The surface covered by this nanobody ran from a lysine-rich helix, through a short loop and along a strand, with a second helix alongside. It belonged to the target, a DUF2325 domain-containing protein from Bacillaceae.

Target sequence: MRKVVAVIGGSQKQTYKKIGEKYGVQILFHSGKNGSKKELQNVVKKADCCVLLLGACGHVSMDLVKIACKKQGKELLFHNGFGASGAIQRCVNHLNQIA

Starting nanobody: QVQLQESGGGLVQAGGSLRLSCAASGGTSLIEYMAWFRQAPGKAREFAAGISVGSGSTDYEDSVKGRFTISRDNAKNTMYLQMNSLKPEDTAVYYCAAFSGIWSPSGRDGILRTYWGKGTQVTVSS

Computed backbone of the complex, before any changes:
């Protein structure tokens, strides 16, 4: 099965999915707006690695993602800047190192 | 690199108690959260209890609330799990976990990284 990278934040779902295809991973996107605790827990559960786009995600959702990643033992990358390509690549690199 | 070493596991009768320890070394100043996870035979590894290094706030999985107590000695960089009123379903390998924030020199990129111990077996007989 292909590895899953969750991207939390931003609005460019199709762009993230195209980046994922380039690296051979599935992208699971969540905008980081109005997300319920259970919804975000499920996103983290399905992911092998998570990317949190700082500044493009609500503070409540950011806290919920951090807590979910800690409780589920998932790697969480923080990205403070534009363009998720580098952050997605970092998740891919982590997954390849631990595979 | 953070290194974690568990101790205190063993065989105990139902209703009994055990105290697990996890000593942390290497890069310990970056640890922001520590936790115990457990993995029963044939099941996924699951969160049991966690503690914030800064605030000391604790969190427990529902099935262990009131029976398990997590604590930490900051001076020794050691986390403890006091397990009372043990039940056969508590039988599992218990893993210590540490979560560290690691940031690039520019501070633009970071990771919340998980470090794992080797695990310690807890077996509760009826």
């Amino acid at each position: 099965m292909r590895k899953v990278v969750a991207v939390i934040g931003g609005s460019q779902k199709q762009t993230y999915k195209k980046i994922g295809e380039k690296y051979g991973v599935q992208i699971l996107f969540h905008s980081g707006k109005n997300g319920s605790k259970k919804e975000l827990q499920n996103v983290v559960k399905k992911a092998d690695c998570c990317v949190l786009l700082l500044g493009a995600c609500g503070h409540v959702s950011m806290d919920l993602v951090k807590i979910a990643c800690k409780k589920q033992g998932k790697e969480l990358l923080f990205h403070n800047g534009f363009g998720a390509s580098g952050a997605i690549q970092r998740c891919v690199n982590h997954l390849n190192q631990i595979a | 690199q953070v290194q974690l070493q568990e101790s205190g596991g063993g065989l105990v009768q139902a209703g009994g108690s055990l105290r697990l320890s996890c000593a942390a070394s290497g890069g310990t100043s970056l640890i922001e959260y520590m936790a115990w996870f457990r993995q029963a035979p044939g099941k996924a590894r699951e969160f049991a209890a966690g503690i914030s290094v800064g605030s000391g706030s604790t969190d427990y999985e529902d099935s262990v609330k009131g029976r398990f107590t997590i604590s930490r000695d900051n001076a020794k960089n050691t986390m403890y799990l006091q397990m009372n009123s043990l039940k056969p379903e508590d039988t599992a390998v218990y893993y210590c976990a540490a979560f560290s924030g690691i940031w690039s020199p520019s501070g633009r990129d970071g990771i919340l990284r998980t470090y794992w111990g080797k695990g310690t077996q807890v077996t509760v007989s009826s």

All structures and outcomes here were computed, and none was tested by experiment. Numbering is sequential along each chain and follows no antibody scheme. Each step edited the nanobody and was compared with the working design, the best obtained up to then.

The first step, E32D, shortened a CDR1 glutamate that only grazed the target's Lys70. The predicted binding call was weakened relative to the working design. The variant had no reliable placement, and so faint an original contact did not explain why.

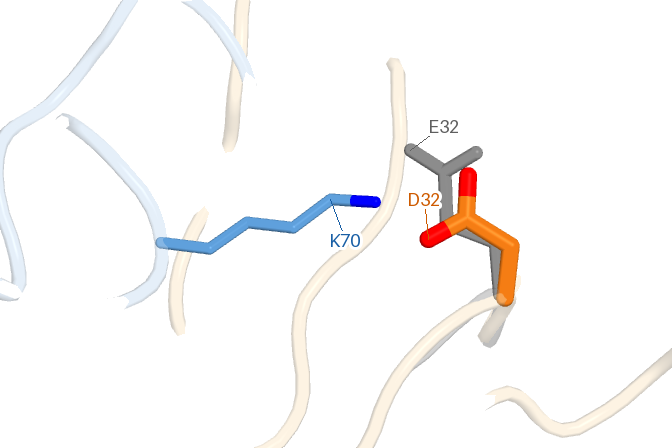
E32D laid onto the earlier pose beside target Lys70, with the old side chain gray, the new one orange and target residues blue. Here and below, any dashes link polar atoms that lie close in one sampled model; the description keeps to bonds found in a majority of the models.

F99N and R113N changed CDR3, where Phe99 lay against the target's Lys70 and Gly73 and Arg113 brushed its Glu75. The variant seemed, in prediction, to bind far less strongly. No dependable pose emerged. Losing the aromatic cover over Lys70 may have mattered, though the edits were not separated.

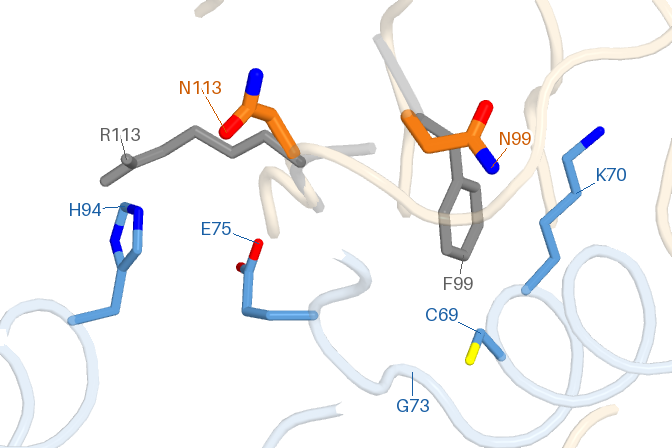
F99N and R113N laid onto the earlier pose near target Lys70, Gly73 and Glu75.

Y33A removed a CDR1 ring resting on the target's Lys70, while G110F altered a CDR3 glycine whose backbone hydrogen-bonded to that of target Phe78. The pair was predicted to be highly detrimental to binding. The complex was left uncertain, and either lost packing or crowding beside the strand could have been responsible.

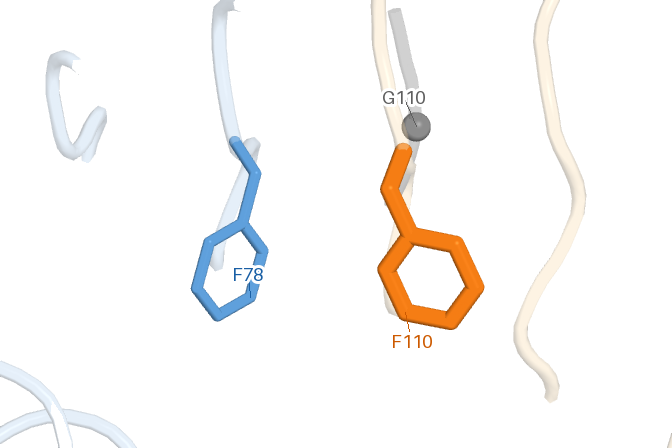
G110F beside target Phe78.

R108D and D109T came next. In CDR3, Arg108 shared a backbone hydrogen bond with the target's Asn80, and Asp109 hydrogen-bonded to its His79. The edits yielded a binder expected to grip far less firmly. With no trustworthy pose, a disturbed fit at the end of the strand was only a possibility.

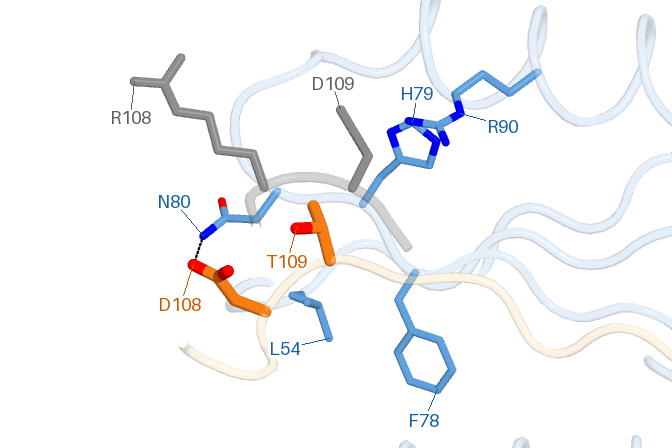
R108D and D109T near target His79, Asn80 and Arg90.

G101D gave a side chain to a CDR3 position with no steady contact, and D109Y replaced the aspartate bonded to the target's His79. Predicted binding was greatly improved, and both edits were carried forward. Asp101 formed a salt bridge with target Lys66 and touched Phe78, while Tyr109 lay against His79 and Arg90. The binder's Glu32 also gained salt bridges to Lys66 and Lys70. Charge pairing at the helix and a broad ring near the strand probably helped, in unknown shares.

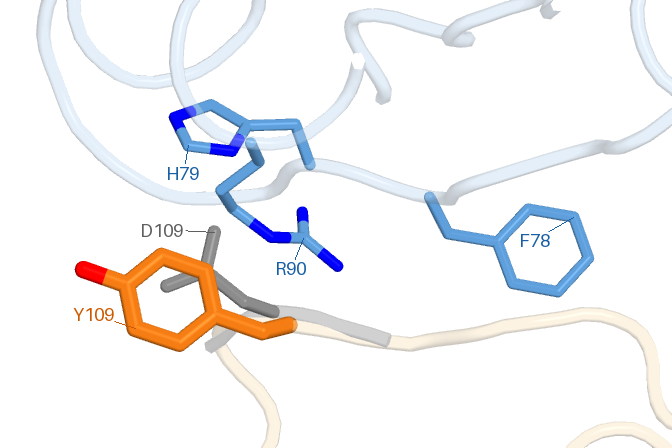
D109Y with target Phe78, His79 and Arg90.

Y33V and Y109E replaced the tyrosine on the target's Lys70 and the one on its His79 and Arg90. The variant appeared to bind much less strongly in the model. Val33 still reached Lys70 and Glu109 formed a salt bridge with Arg90, but the His79 contact vanished, as did the bridge from binder Glu32 to Lys66. The new charge pair apparently could not make up for the lost rings.

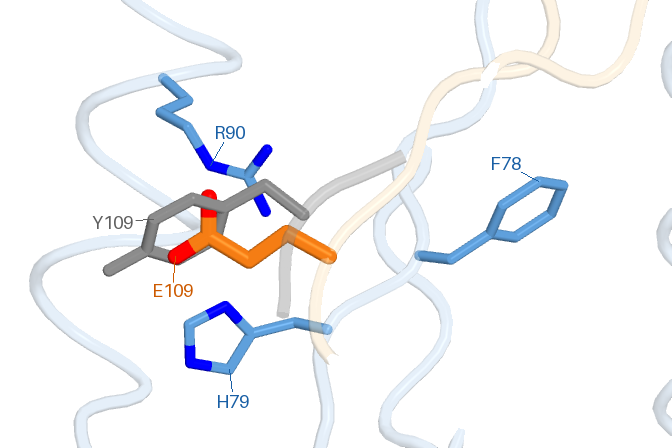
Y109E with target Phe78, His79 and Arg90.

R108N and G110Y altered residues whose backbones bonded to the target's Asn80 and Phe78, respectively, with Gly110 now also bonding to Arg90. The pair was computed to harm binding severely. The bonds to Asn80 and Phe78 survived, and Tyr110 added contacts with Lys66 and Phe78. However, the Arg90 bond disappeared, binder Trp103 left target Leu54 and Phe78, and Glu32 lost its bridge to Lys66. The new ring may have displaced its neighbors.

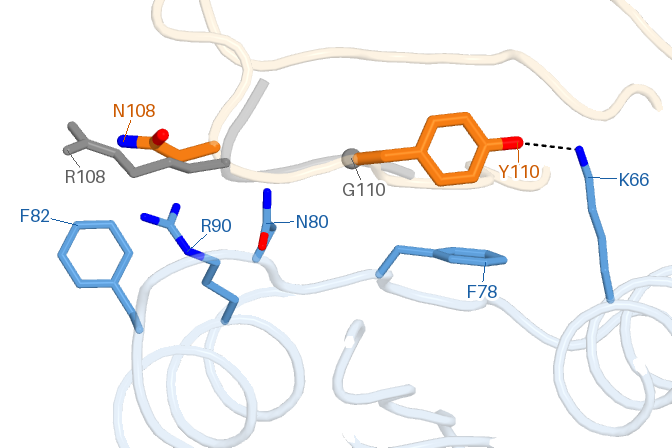
R108N and G110Y near target Lys66, Phe78, Asn80 and Arg90.

I111N made polar a CDR3 side chain that rested on the target's Leu77. It yielded a binder with a far looser predicted grip. No convincing pose remained, suggesting that this patch needed a hydrophobic partner.

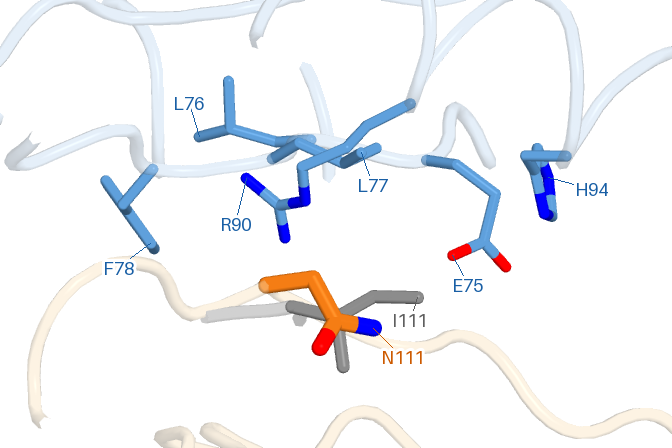
I111N near target Leu77 and His94.

Y33L exchanged the ring on the target's Lys70 for a branched aliphatic group. The predicted call was greatly weakened binding. The variant could not be placed reliably. Since the edit stood alone, hydrophobicity seemed insufficient here, and tyrosine's flat ring or hydroxyl probably mattered.

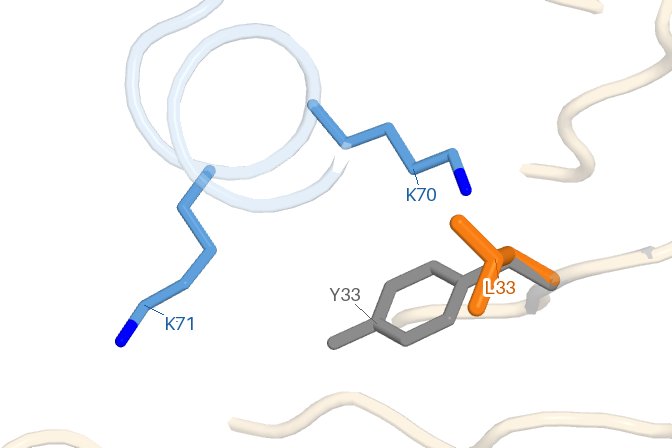
Y33L laid onto the earlier pose beside target Lys70 and Lys71.

E32D was then tried again, with Glu32 now bridging to the target's Lys66 and Lys70. This variant seemed to bind more strongly in prediction and became the working design. Asp32 kept only the Lys70 bridge, while binder Tyr33 gained contact with target Ile67. With Asp101 already serving Lys66, a shorter acid may have fitted better. The same edit had thus fared differently in different surroundings.

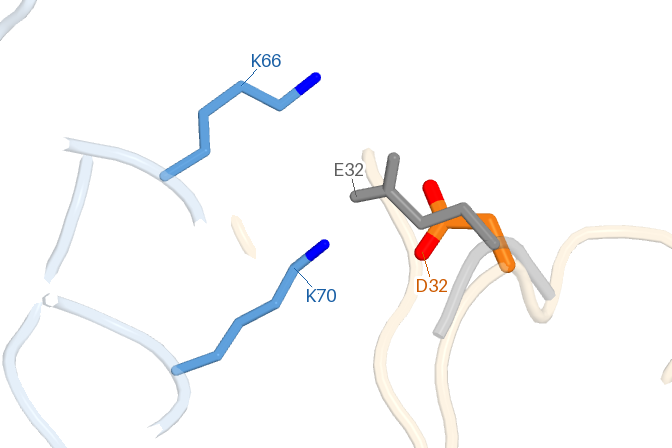
E32D with target Lys66 and Lys70.

Y33L was paired with L112E. Tyr33 touched the target's Ile67 and Lys70, while Leu112 in CDR3 nestled against Lys70 and Leu76 and bonded to the Leu76 backbone. The combination was expected to be very damaging to binding. No settled pose resulted, and because Y33L had already fared badly alone, little could be concluded about the glutamate.

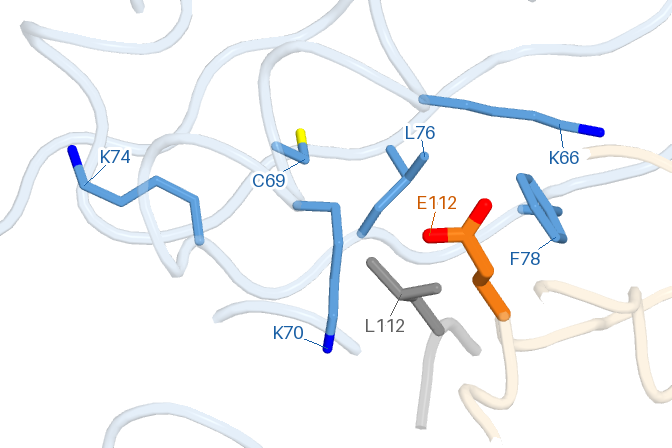
L112E near target Lys70, Leu76 and Phe78.

G110A added a methyl group to the glycine bonded to the target's Phe78 and Arg90, and L112A trimmed the leucine against its Lys70 and Leu76. The resulting binder was predicted to hold far less firmly. Its position was unresolved, perhaps through crowding at one site, a cavity at the other, or both.

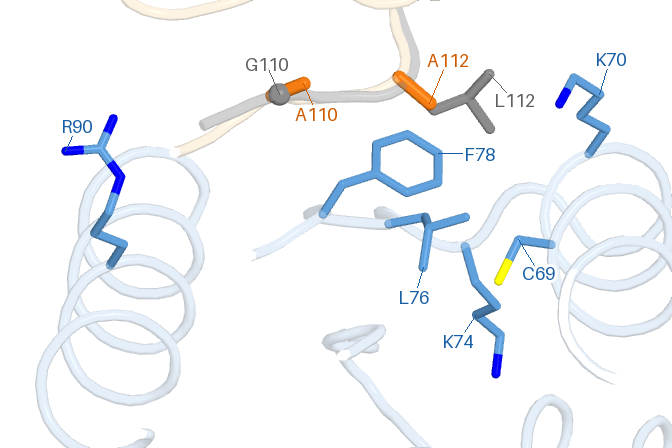
G110A and L112A near target Lys70, Leu76, Phe78 and Arg90.

D101L removed the acid touching the target's Lys66 and Phe78, and G107M enlarged a CDR3 glycine that skimmed its Asn80. Computed binding was sharply weakened. Leu101 still met Phe78 but could form no salt bridge, and Met107 found no steady partner. The pose shifted, parting binder Tyr109, Gly110 and Ile111 from target His79, Arg90 and His94, respectively. The lost charge pair plausibly contributed.

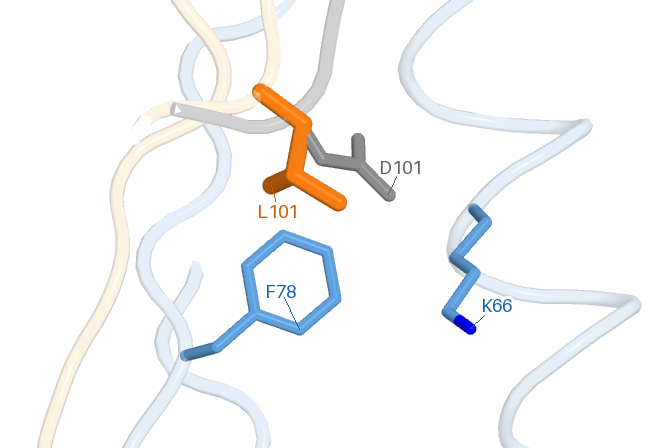
D101L with target Lys66 and Phe78.

F99E and L112R put charges in place of the phenylalanine on the target's Lys70 and the leucine against its Lys70 and Leu76. The model suggested far weaker binding. It offered no credible pose. Lys70 probably favored nonpolar cover along its stem, and an arginine there could also have been repelled.

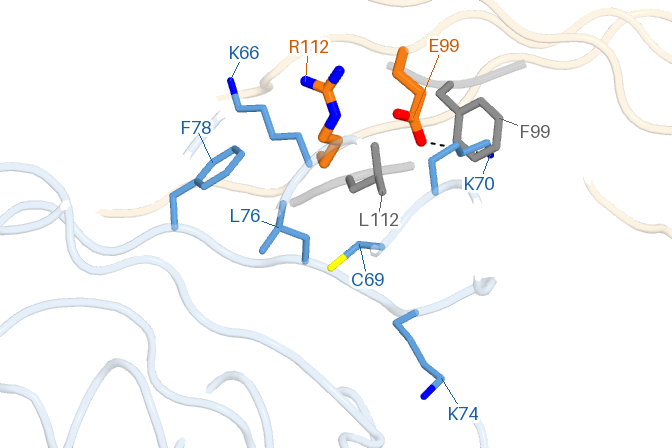
F99E and L112R near target Lys66, Lys70 and Leu76.

D59N neutralized the CDR2 aspartate bridging to the target's Lys71, while G110M enlarged the glycine bonded to its Phe78 and Arg90. The pair was predicted to be strongly unfavorable for binding. The arrangement was uncertain, so lost charge and added bulk could not be told apart.

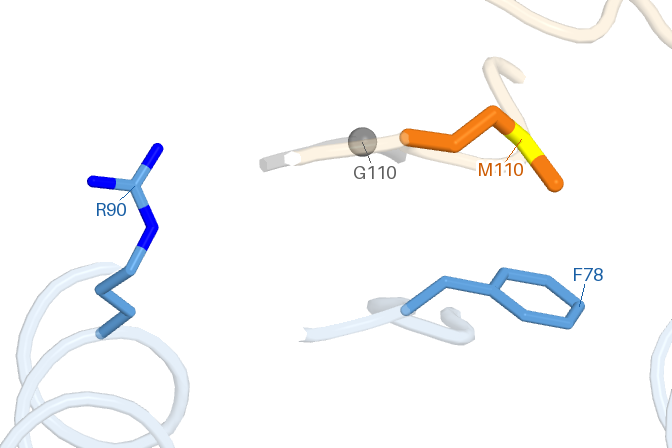
G110M with target Phe78 and Arg90.

R108D, now alone, reversed the charge of the residue bonded to the target's Asn80 backbone. It yielded a binder expected to grip less firmly. Asp108 kept that bond and added another to Gly81, and binder Gly107 bonded to Asn80. Yet the binder's contacts from Tyr109 to His79, Gly110 to Arg90 and Ile111 to His94 were lost. The loop appeared to have made a poor trade.

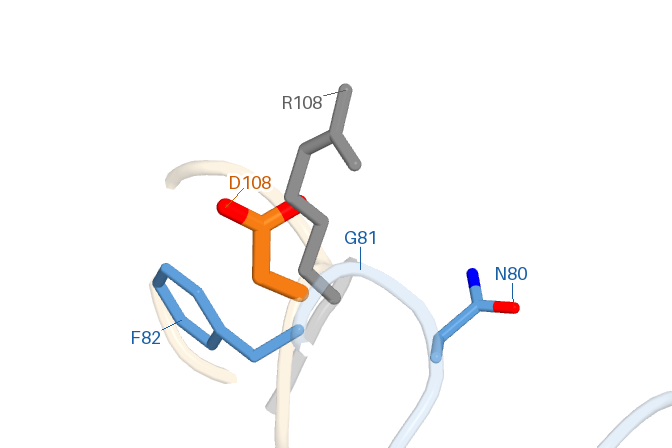
R108D with target Asn80, Gly81 and Phe82.

F99Y added a hydroxyl to the ring on the target's Lys70, and G110R replaced the glycine bonded to its Phe78 and Arg90. The predicted call was much weaker binding. Tyr99 gained a hydrogen bond to the Lys70 backbone, and Arg110 leaned on Phe78 but lost the Arg90 bond. Binder Tyr33, Asp101 and Trp103 came away from target Ile67, Phe78 and Leu54, respectively. As with Tyr110, added bulk may have pushed neighbors aside.

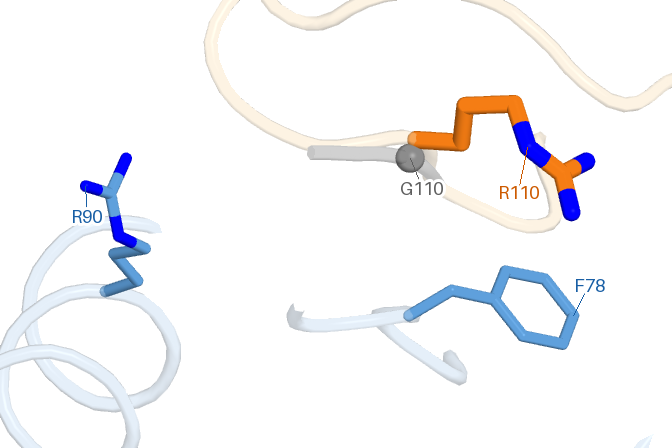
G110R with target Phe78 and Arg90.

S100G and T114L changed CDR3 residues that had no steady target contact in the working design. The variant seemed, by prediction, to bind more strongly, and both edits were kept. Gly100 remained out of contact, whereas Leu114 settled against the target's Gly73, Lys74 and Glu75, with a backbone hydrogen bond to Glu75. Binder Phe37 gained contact with Gln72 and Gly73, and Ile111 with Glu75, though Tyr33 left Ile67 and Ile111 left His94. Fuller coverage of the target's loop was a likely reason, but added flexibility from glycine could also have helped.

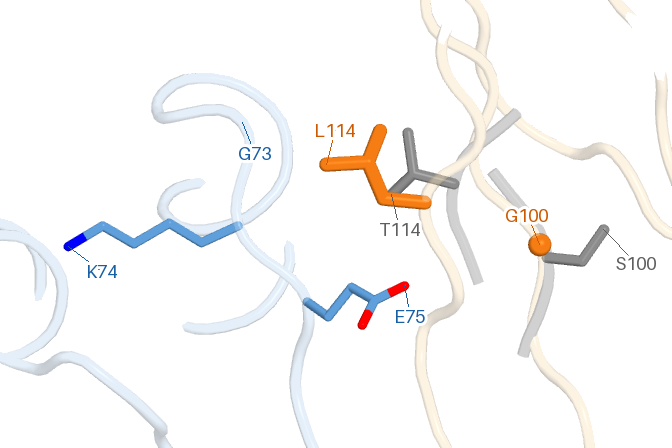
S100G and T114L near target Gly73, Lys74 and Glu75.

That design was the best overall. It carried E32D, S100G, G101D, D109Y and T114L, had a confidently modelled interface, and was predicted to bind far better than the starting nanobody.

Final nanobody: QVQLQESGGGLVQAGGSLRLSCAASGGTSLIDYMAWFRQAPGKAREFAAGISVGSGSTDYEDSVKGRFTISRDNAKNTMYLQMNSLKPEDTAVYYCAAFGDIWSPSGRYGILRLYWGKGTQVTVSS

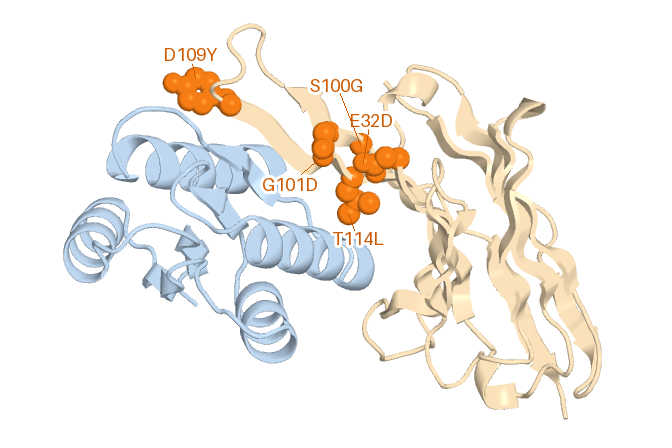
The final complex, with the target pale blue, the binder pale orange and side chains that differ from the start as orange spheres.

Against the target's lysine-rich helix, the predictions favored acids at binder positions 32 and 101, facing Lys70 and Lys66, with Tyr33, Phe99 and Leu112 enclosing Lys70. Phe47 and Asp59 met Lys71, while Phe37, Leu114 and Trp116 covered the adjoining turn. Along the strand, they favored backbone pairing through binder positions 108, 110 and 112, a hydrophobic Ile111 over Leu77, Trp103 against Phe78, and tyrosine at 109 against His79 and Arg90.

They disfavored leucine at 33, asparagine at 111 and aspartate at 108, each tested alone. Every variant that replaced Phe99, Gly110 or Leu112 also fared badly, though always with a second edit present. New salt bridges or hydrogen bonds generally did not pay when they came at the cost of the packing around them.